# Designing a minibinder for a GreA/GreB C-terminal domain protein

This site poses a problem of mixed chemistry: its largely helical surface sets acidic and basic side chains beside exposed hydrocarbon. Covering nonpolar groups is generally favorable, but taking water away from a charge is costly unless the binder supplies a partner for it.

The target is a transcription elongation factor GreA/GreB C-terminal domain-containing protein from Sphingomonadales, and the binder is a 68-residue miniprotein that meets it with two helices.

Target sequence: MIADAPASLRPAIILADKEADTLLELAIALSDRCPDLCRMLADEVDRAKIVAKSDLPSNVTTIGSIVRFHDEGSGAVRTVEIVYPSQADIALDRVSVMSPIGAGLIGLSEGQSISWPDLQGRYRRLSIQRVTNPSKSDER

Starting binder sequence: SSNEYSIDEIMDMLHAIMMYLRARIDEYRKDGDDEDNKEIIKEIRKVIRFLFSIYIELAEKKKKKKND

In silico complex, binder last:
Amino acid sequence: MIADAPASLRPAIILADKEADTLLELAIALSDRCPDLCRMLADEVDRAKIVAKSDLPSNVTTIGSIVRFHDEGSGAVRTVEIVYPSQADIALDRVSVMSPIGAGLIGLSEGQSISWPDLQGRYRRLSIQRVTNPSKSDER
Amino acid sequence: SSNEYSIDEIMDMLHAIMMYLRARIDEYRKDGDDEDNKEIIKEIRKVIRFLFSIYIELAEKKKKKKND
């Protein structure tokens, strides 16, 4: 019997086609600074479901998404906006997609989770509770 | 230098090849969203990913050799 992958496996992420290409380009550009993260993100892009931007589901984390998630390592629930590196701003909770949190969340849908390493290489589960997509910003 | 390339020169060449292939993706995408172009783009991504794995290995080797 072929069953759906269990929640503990790494389901394929969903990426818009141009974002997939930009993420790979960024992984190449930043590999000197964070080689393990860049390798892992490149692997995620390679196994991703690539769709046209118009076909990207509204509940999928993409650049500009505001994401509420649970970090099982710390036990904390956080809300961040996923941005490209040049737009990162800790004071505004704008997290680079080329950070452990941003890379771990990109392409995941509401309700999905992923086992992803922190800066020390320790794996823990990040679980998406809500995604607010960038097609129309609202107050939250 | 001699007849051989340094690790830095090889990494520069890999980077240039990866960026060239990245640009080819944009060329195929401009022709529309048909399945043939999507498949070609997918294959180009795989080549870039493969070259990137070599690039990363050379970067790590360079760091270890520098420490020796």

Every structure and outcome here comes from prediction rather than measurement. Mutations are always in the binder, and each trial builds on the current lead, initially the starting design.

## Trial 1: M18Q

M18, on helix 1, rests against target I28. Carrying M18Q, the modelled complex appears about as stable as the current lead, so methionine stays.

Glutamine also reaches I28, with small contact changes elsewhere. Its similar length probably lets it cover the same spot despite its polar tip.

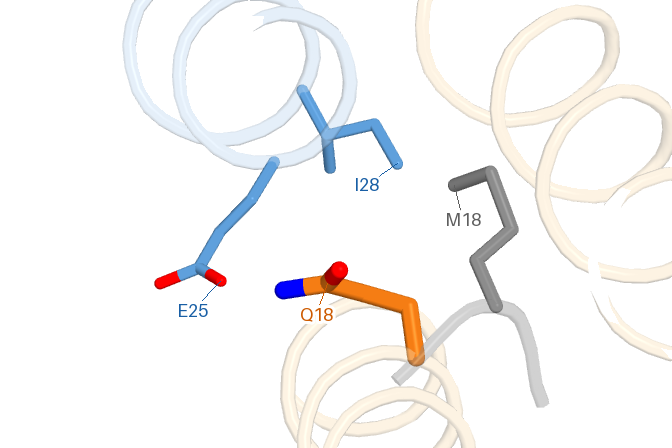
M18Q near target E25 and I28, with the old side chain in gray, the new one in orange and target residues in blue. In every panel, a dashed line is a polar contact in that particular model; the description keeps to bonds found in a majority of the models.

## Trial 2: I56L

I56, on helix 2, touches target S31 and R39. With I56L, binding is expected to increase, and this variant becomes the current lead.

Leucine keeps only the R39 contact, so the contacts don't explain the gain. Its greater preference for helices may contribute.

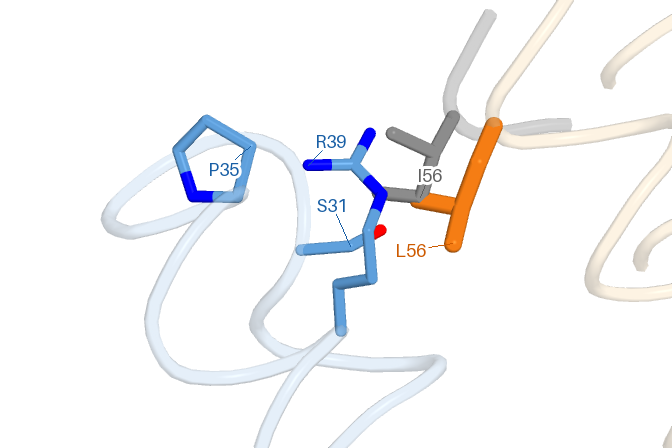
I56L beside target S31, P35 and R39.

## Trial 3: M18T+R22K+R29Y

On helix 1, M18 touches target I28, while R22 salt-bridges target E25 and hydrogen-bonds to the D21 backbone. R29 pairs with target D17 and D21 and leans on K18. Benchmarked against the current lead, this variant ranks far lower for predicted binding and is dropped.

The binder cannot be placed reliably on the target, and this trial cannot separate the three mutations.

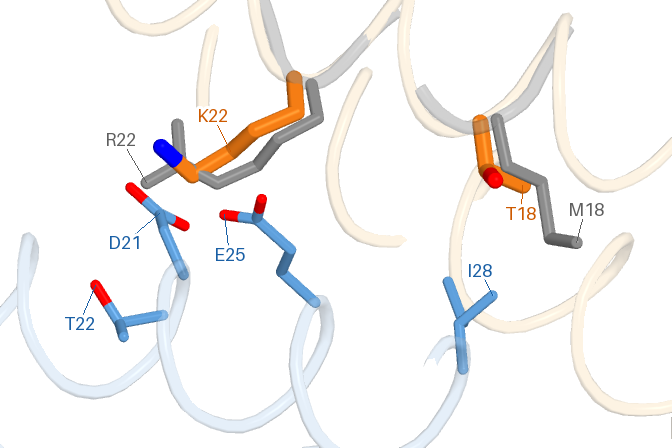
R22K and M18T with target D21, T22, E25 and I28.

## Trial 4: R29G

Here R29 changes alone, at its position facing target D17, K18 and D21. Carrying R29G, the modelled complex appears less stable than the current lead, so arginine stays.

Glycine makes no lasting target contact. Losing the side chain's interactions is the likely cost, and glycine may also loosen the helix.

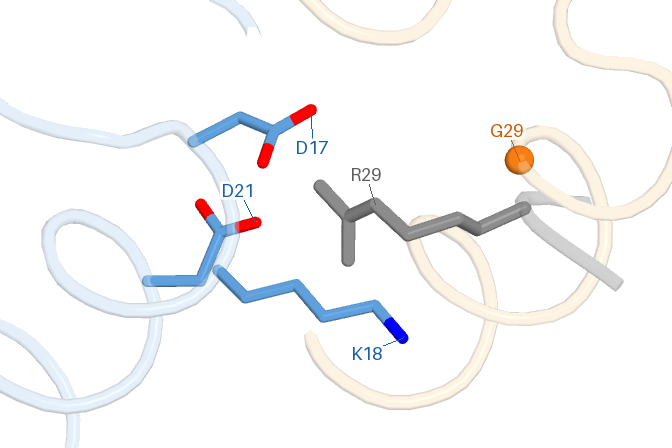
R29G opposite target D17, K18 and D21.

## Trial 5: R49K

R49, on helix 2, salt-bridges target D43 and D46 and hydrogen-bonds to the A42 backbone. Once R49K is in place, binding is expected to increase, and lysine joins the current lead.

K49 lies against target A42, D43 and D46, but of those polar bonds it keeps only the D43 bridge. The contacts offer no clear explanation, though a slimmer cation may fit this acidic patch more comfortably.

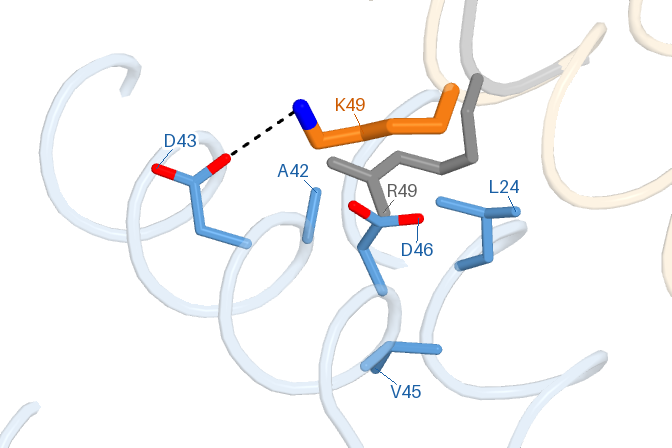
R49K among target L24, A42, D43, V45 and D46.

## Trial 6: R45T

R45, on helix 2, forms a salt bridge with target D21 and touches I50 on a target strand. Against the current lead, R45T ranks far lower for predicted binding and is set aside.

No dependable binding arrangement emerges. Threonine is short and neutral, so it probably cannot replace arginine's reach or charge pairing.

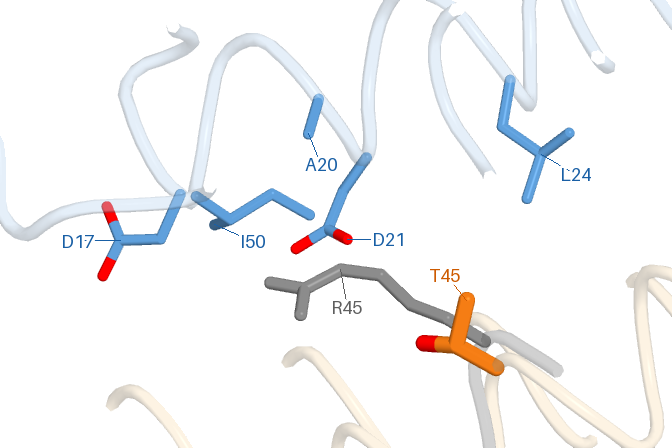
R45T laid onto the earlier design's pose, with target D17, A20, D21, L24 and I50.

## Trial 7: F52S

F52, on helix 2, nestles among target A27, I28, S31, C38 and A42. Carrying F52S, the modelled complex appears far less stable than the current lead, and phenylalanine stays.

The binder's placement becomes uncertain. A small, polar serine would presumably leave this mostly nonpolar pocket unfilled.

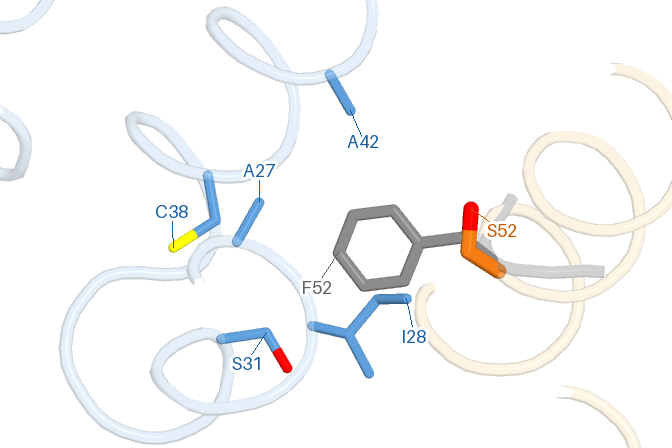
F52S superimposed on the earlier design's pose, with target A27, I28, S31, C38 and A42.

## Trial 8: M19N

M19, on helix 1, lies across target E25 and I28. With M19N, binding is expected to fall sharply, so the current lead stands.

Asparagine holds no steady contact. Binder R22 and I25 also stop packing against target D21, and binder R29 against target K18. Methionine's long, nonpolar chain may therefore help seat much of the helix.

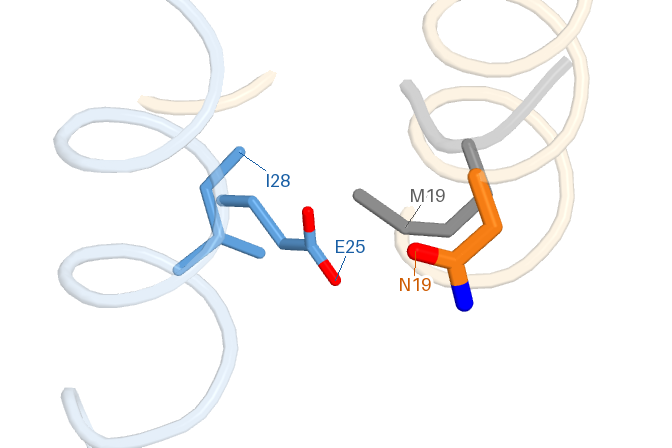
M19N beside target E25 and I28.

## Trial 9: I48V+K49D+F52R

Along helix 2, I48 touches target L24, K49 pairs with target D43, and F52 occupies the pocket. Benchmarked against the current lead, the combination ranks far lower for predicted binding and is dropped.

There is no trustworthy pose to inspect. Placing aspartate beside acids and burying arginine both look costly, but no mutation can be singled out.

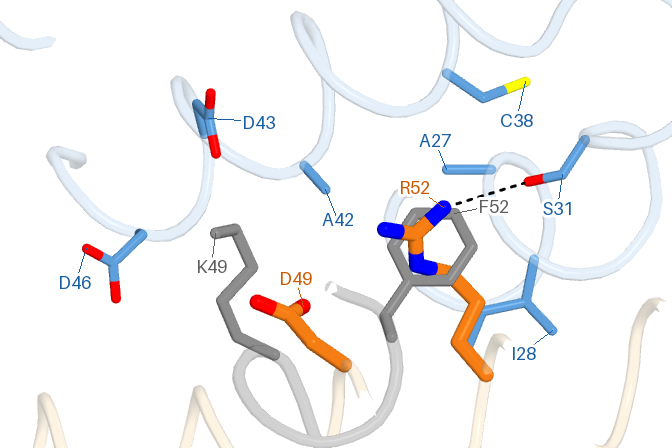
F52R and K49D with target A27, I28, S31, C38, A42, D43 and D46.

## Trial 10: H15Y+R29Y+V47D

H15, on helix 1, only grazes target I28, and R29 bridges target D17 and D21. V47, on helix 2, has no regular target partner. Carrying all three mutations, the modelled complex appears more stable, and the set enters the current lead.

Y15 covers target I28 and A29. Y29 lies against target D17 and K18 and hydrogen-bonds to D21, while binder D47 stays out of the interface. Added aromatic packing plausibly helps, though the credit belongs to the set. Evidently R29Y, also present in trial 3, can be accommodated.

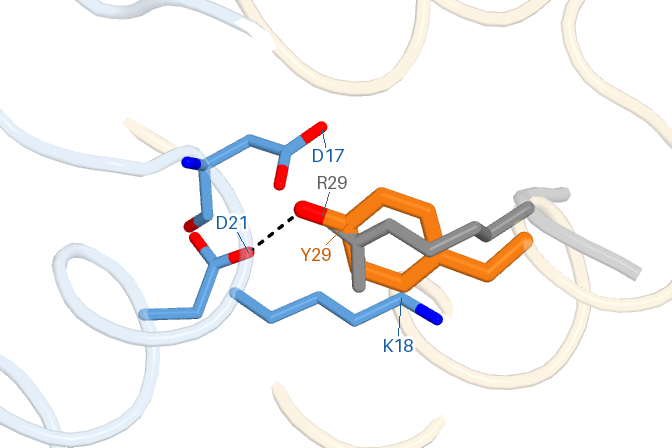
R29Y with target D17, K18 and D21.

## Trial 11: R22K

R22 pairs with target E25 and donates a hydrogen bond to the target's D21 backbone. Once R22K is made, binding is expected to drop far below that of the current lead, so arginine stays.

Lysine preserves the packing and salt bridge but loses the backbone bond. That suggests arginine's reach and hydrogen-bonding geometry matter beyond its charge, which could also partly explain trial 3.

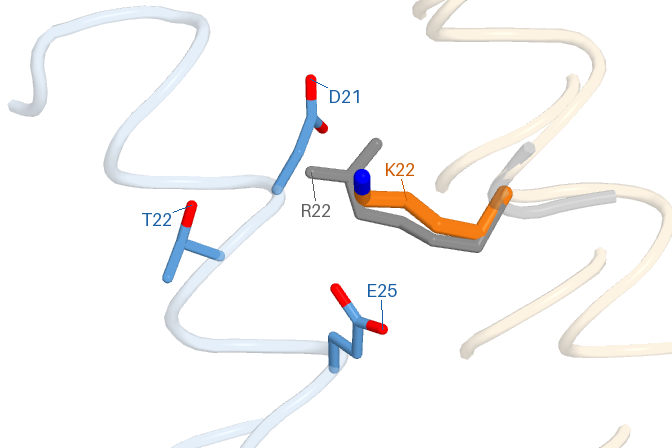
R22K near target D21, T22 and E25.

## Trial 12: F52Q+Y55N+L56Y

On helix 2, F52 fills the pocket, Y55 brushes target S31 and D32, and L56 meets target R39. Compared with the current lead, this variant ranks far lower for predicted binding and is discarded.

The binder adopts a different pose, in which none of the new residues consistently touches the target. Lost hydrophobic packing is a reasonable guess, with each mutation's share unknown.

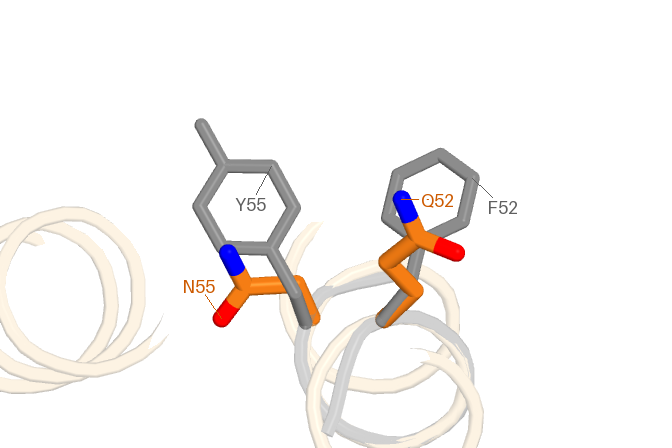
F52Q and Y55N, with the old binder laid onto the new pose and no target residues drawn.

## Trial 13: Y29D

Y29 rests on target D17 and K18 and hydrogen-bonds to D21. Carrying Y29D, the modelled complex appears less stable than the current lead, so tyrosine stays.

Aspartate forms a salt bridge with target K18 but gives up the other contacts. Its short reach and repulsion from the nearby acids probably outweigh the new pairing.

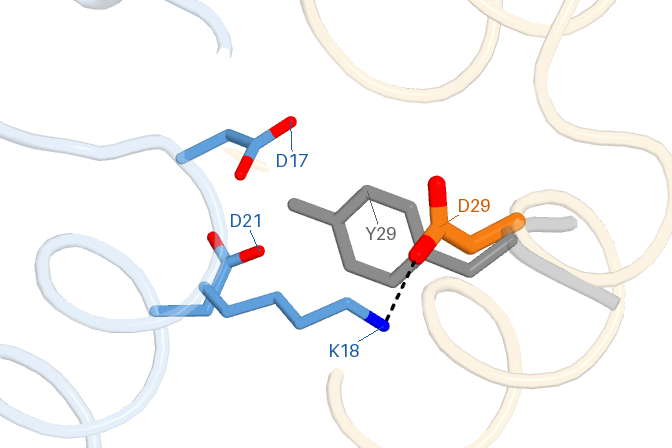
Y29D facing target D17, K18 and D21.

## Trial 14: A23G+D34G+F52L

Binder A23, on helix 1, and D34, in the loop, lack steady target contacts, whereas F52 spans the pocket. With these mutations, binding is expected to stay about level, and the current lead is unchanged.

L52 touches only target A27, but its neighbors adjust. Binder I48 shifts from target L24 to I28, R45 picks up target L24, and Y55 settles on target S31. This repacking may compensate for the smaller hydrophobic side chain.

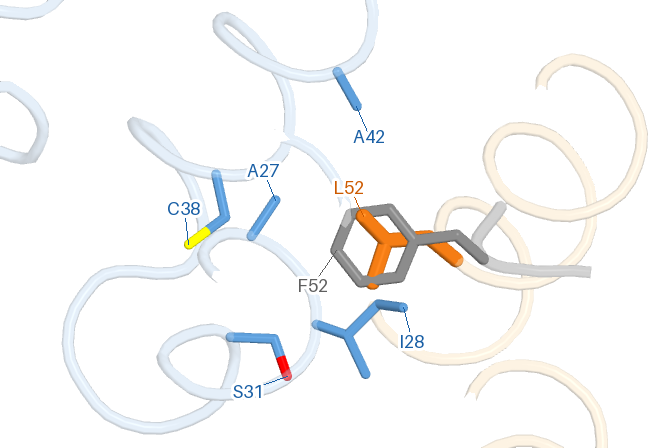
F52L among target A27, I28, S31, C38 and A42.

## Trial 15: I7L+F52L+A59H

The same pocket mutation now accompanies changes at I7 on helix 1 and A59 on helix 2, neither in regular contact with the target. Benchmarked against the current lead, the variant ranks about equally for predicted binding and is not carried forward.

L52 again touches target A27, with similar adjustments by binder R45 and I48. H59 meets target D32 and P35 and hydrogen-bonds to the D32 backbone, yet the combination shows no net gain.

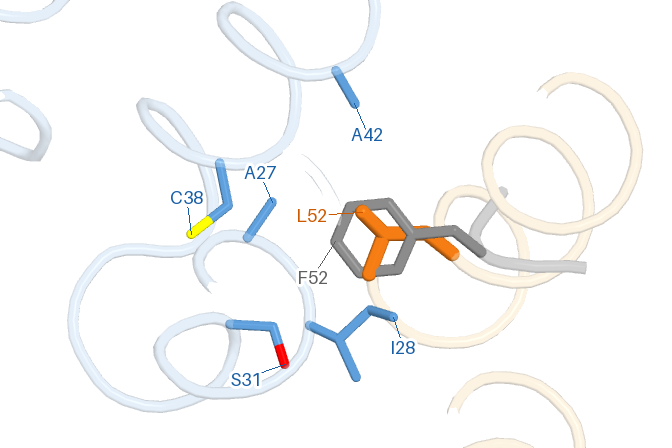
F52L in this variant, with target A27, I28, S31, C38 and A42.

## Trial 16: K49E

K49 sits against target A42, D43 and D46, salt-bridging D43. Carrying K49E, the modelled complex appears far less stable than the current lead, so lysine stays.

The binder finds no well-defined position. Glutamate probably turns attraction to the target's aspartates into repulsion, as K49D may have done in trial 9.

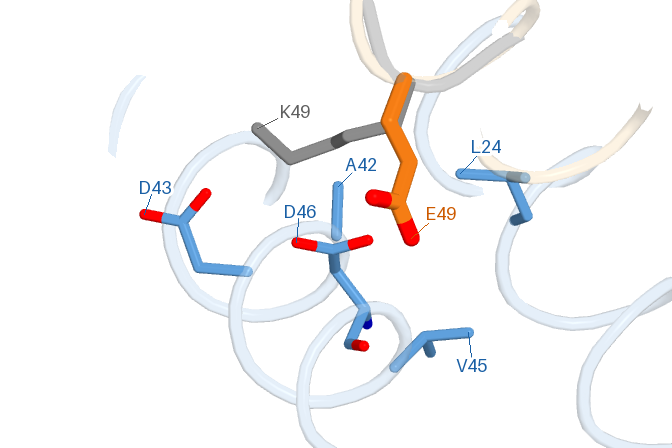
K49E laid onto the earlier design's pose, with target L24, A42, D43, V45 and D46.

## What this target wants from a binder

The best design carries H15Y+R29Y+V47D+R49K+I56L. It ranks far above the start for predicted binding, and its interface is modelled with confidence.

Final binder sequence: SSNEYSIDEIMDMLYAIMMYLRARIDEYYKDGDDEDNKEIIKEIRKDIKFLFSIYLELAEKKKKKKND

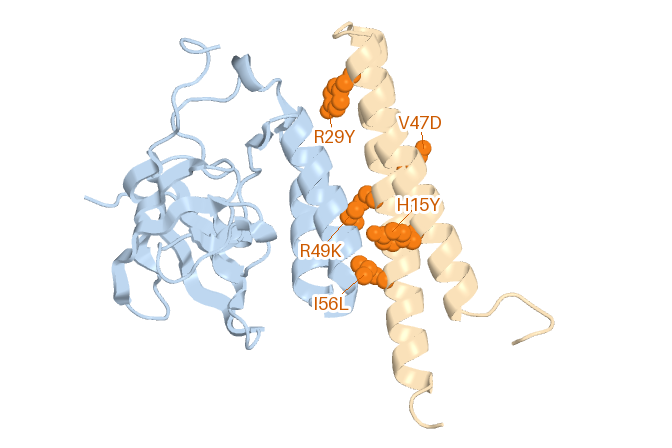
The whole final complex, with the target in pale blue, the binder in pale orange and side chains that differ from the start as orange spheres.

The predictions favor nonpolar cover around target L24, A27 and I28, supplied by binder M19, I48 and F52. Leucine is tolerated at 52 in the combinations tried and is preferred over isoleucine at 56, while position 18 also accepts glutamine.

Around that patch, they favor particular cations facing the target's acids: arginine at binder 22 for E25 and the D21 backbone, arginine at 45 for D21, and lysine at 49 for D43. Binder position 29 suits a long hydrogen-bond donor, either arginine or tyrosine, although the gain with Y29 is seen only together with Y15 and D47.

The predictions disfavor small polar residues at binder 19, 45 and 52, glycine at 29, negative charge at 29 or 49, and lysine in place of arginine at 22.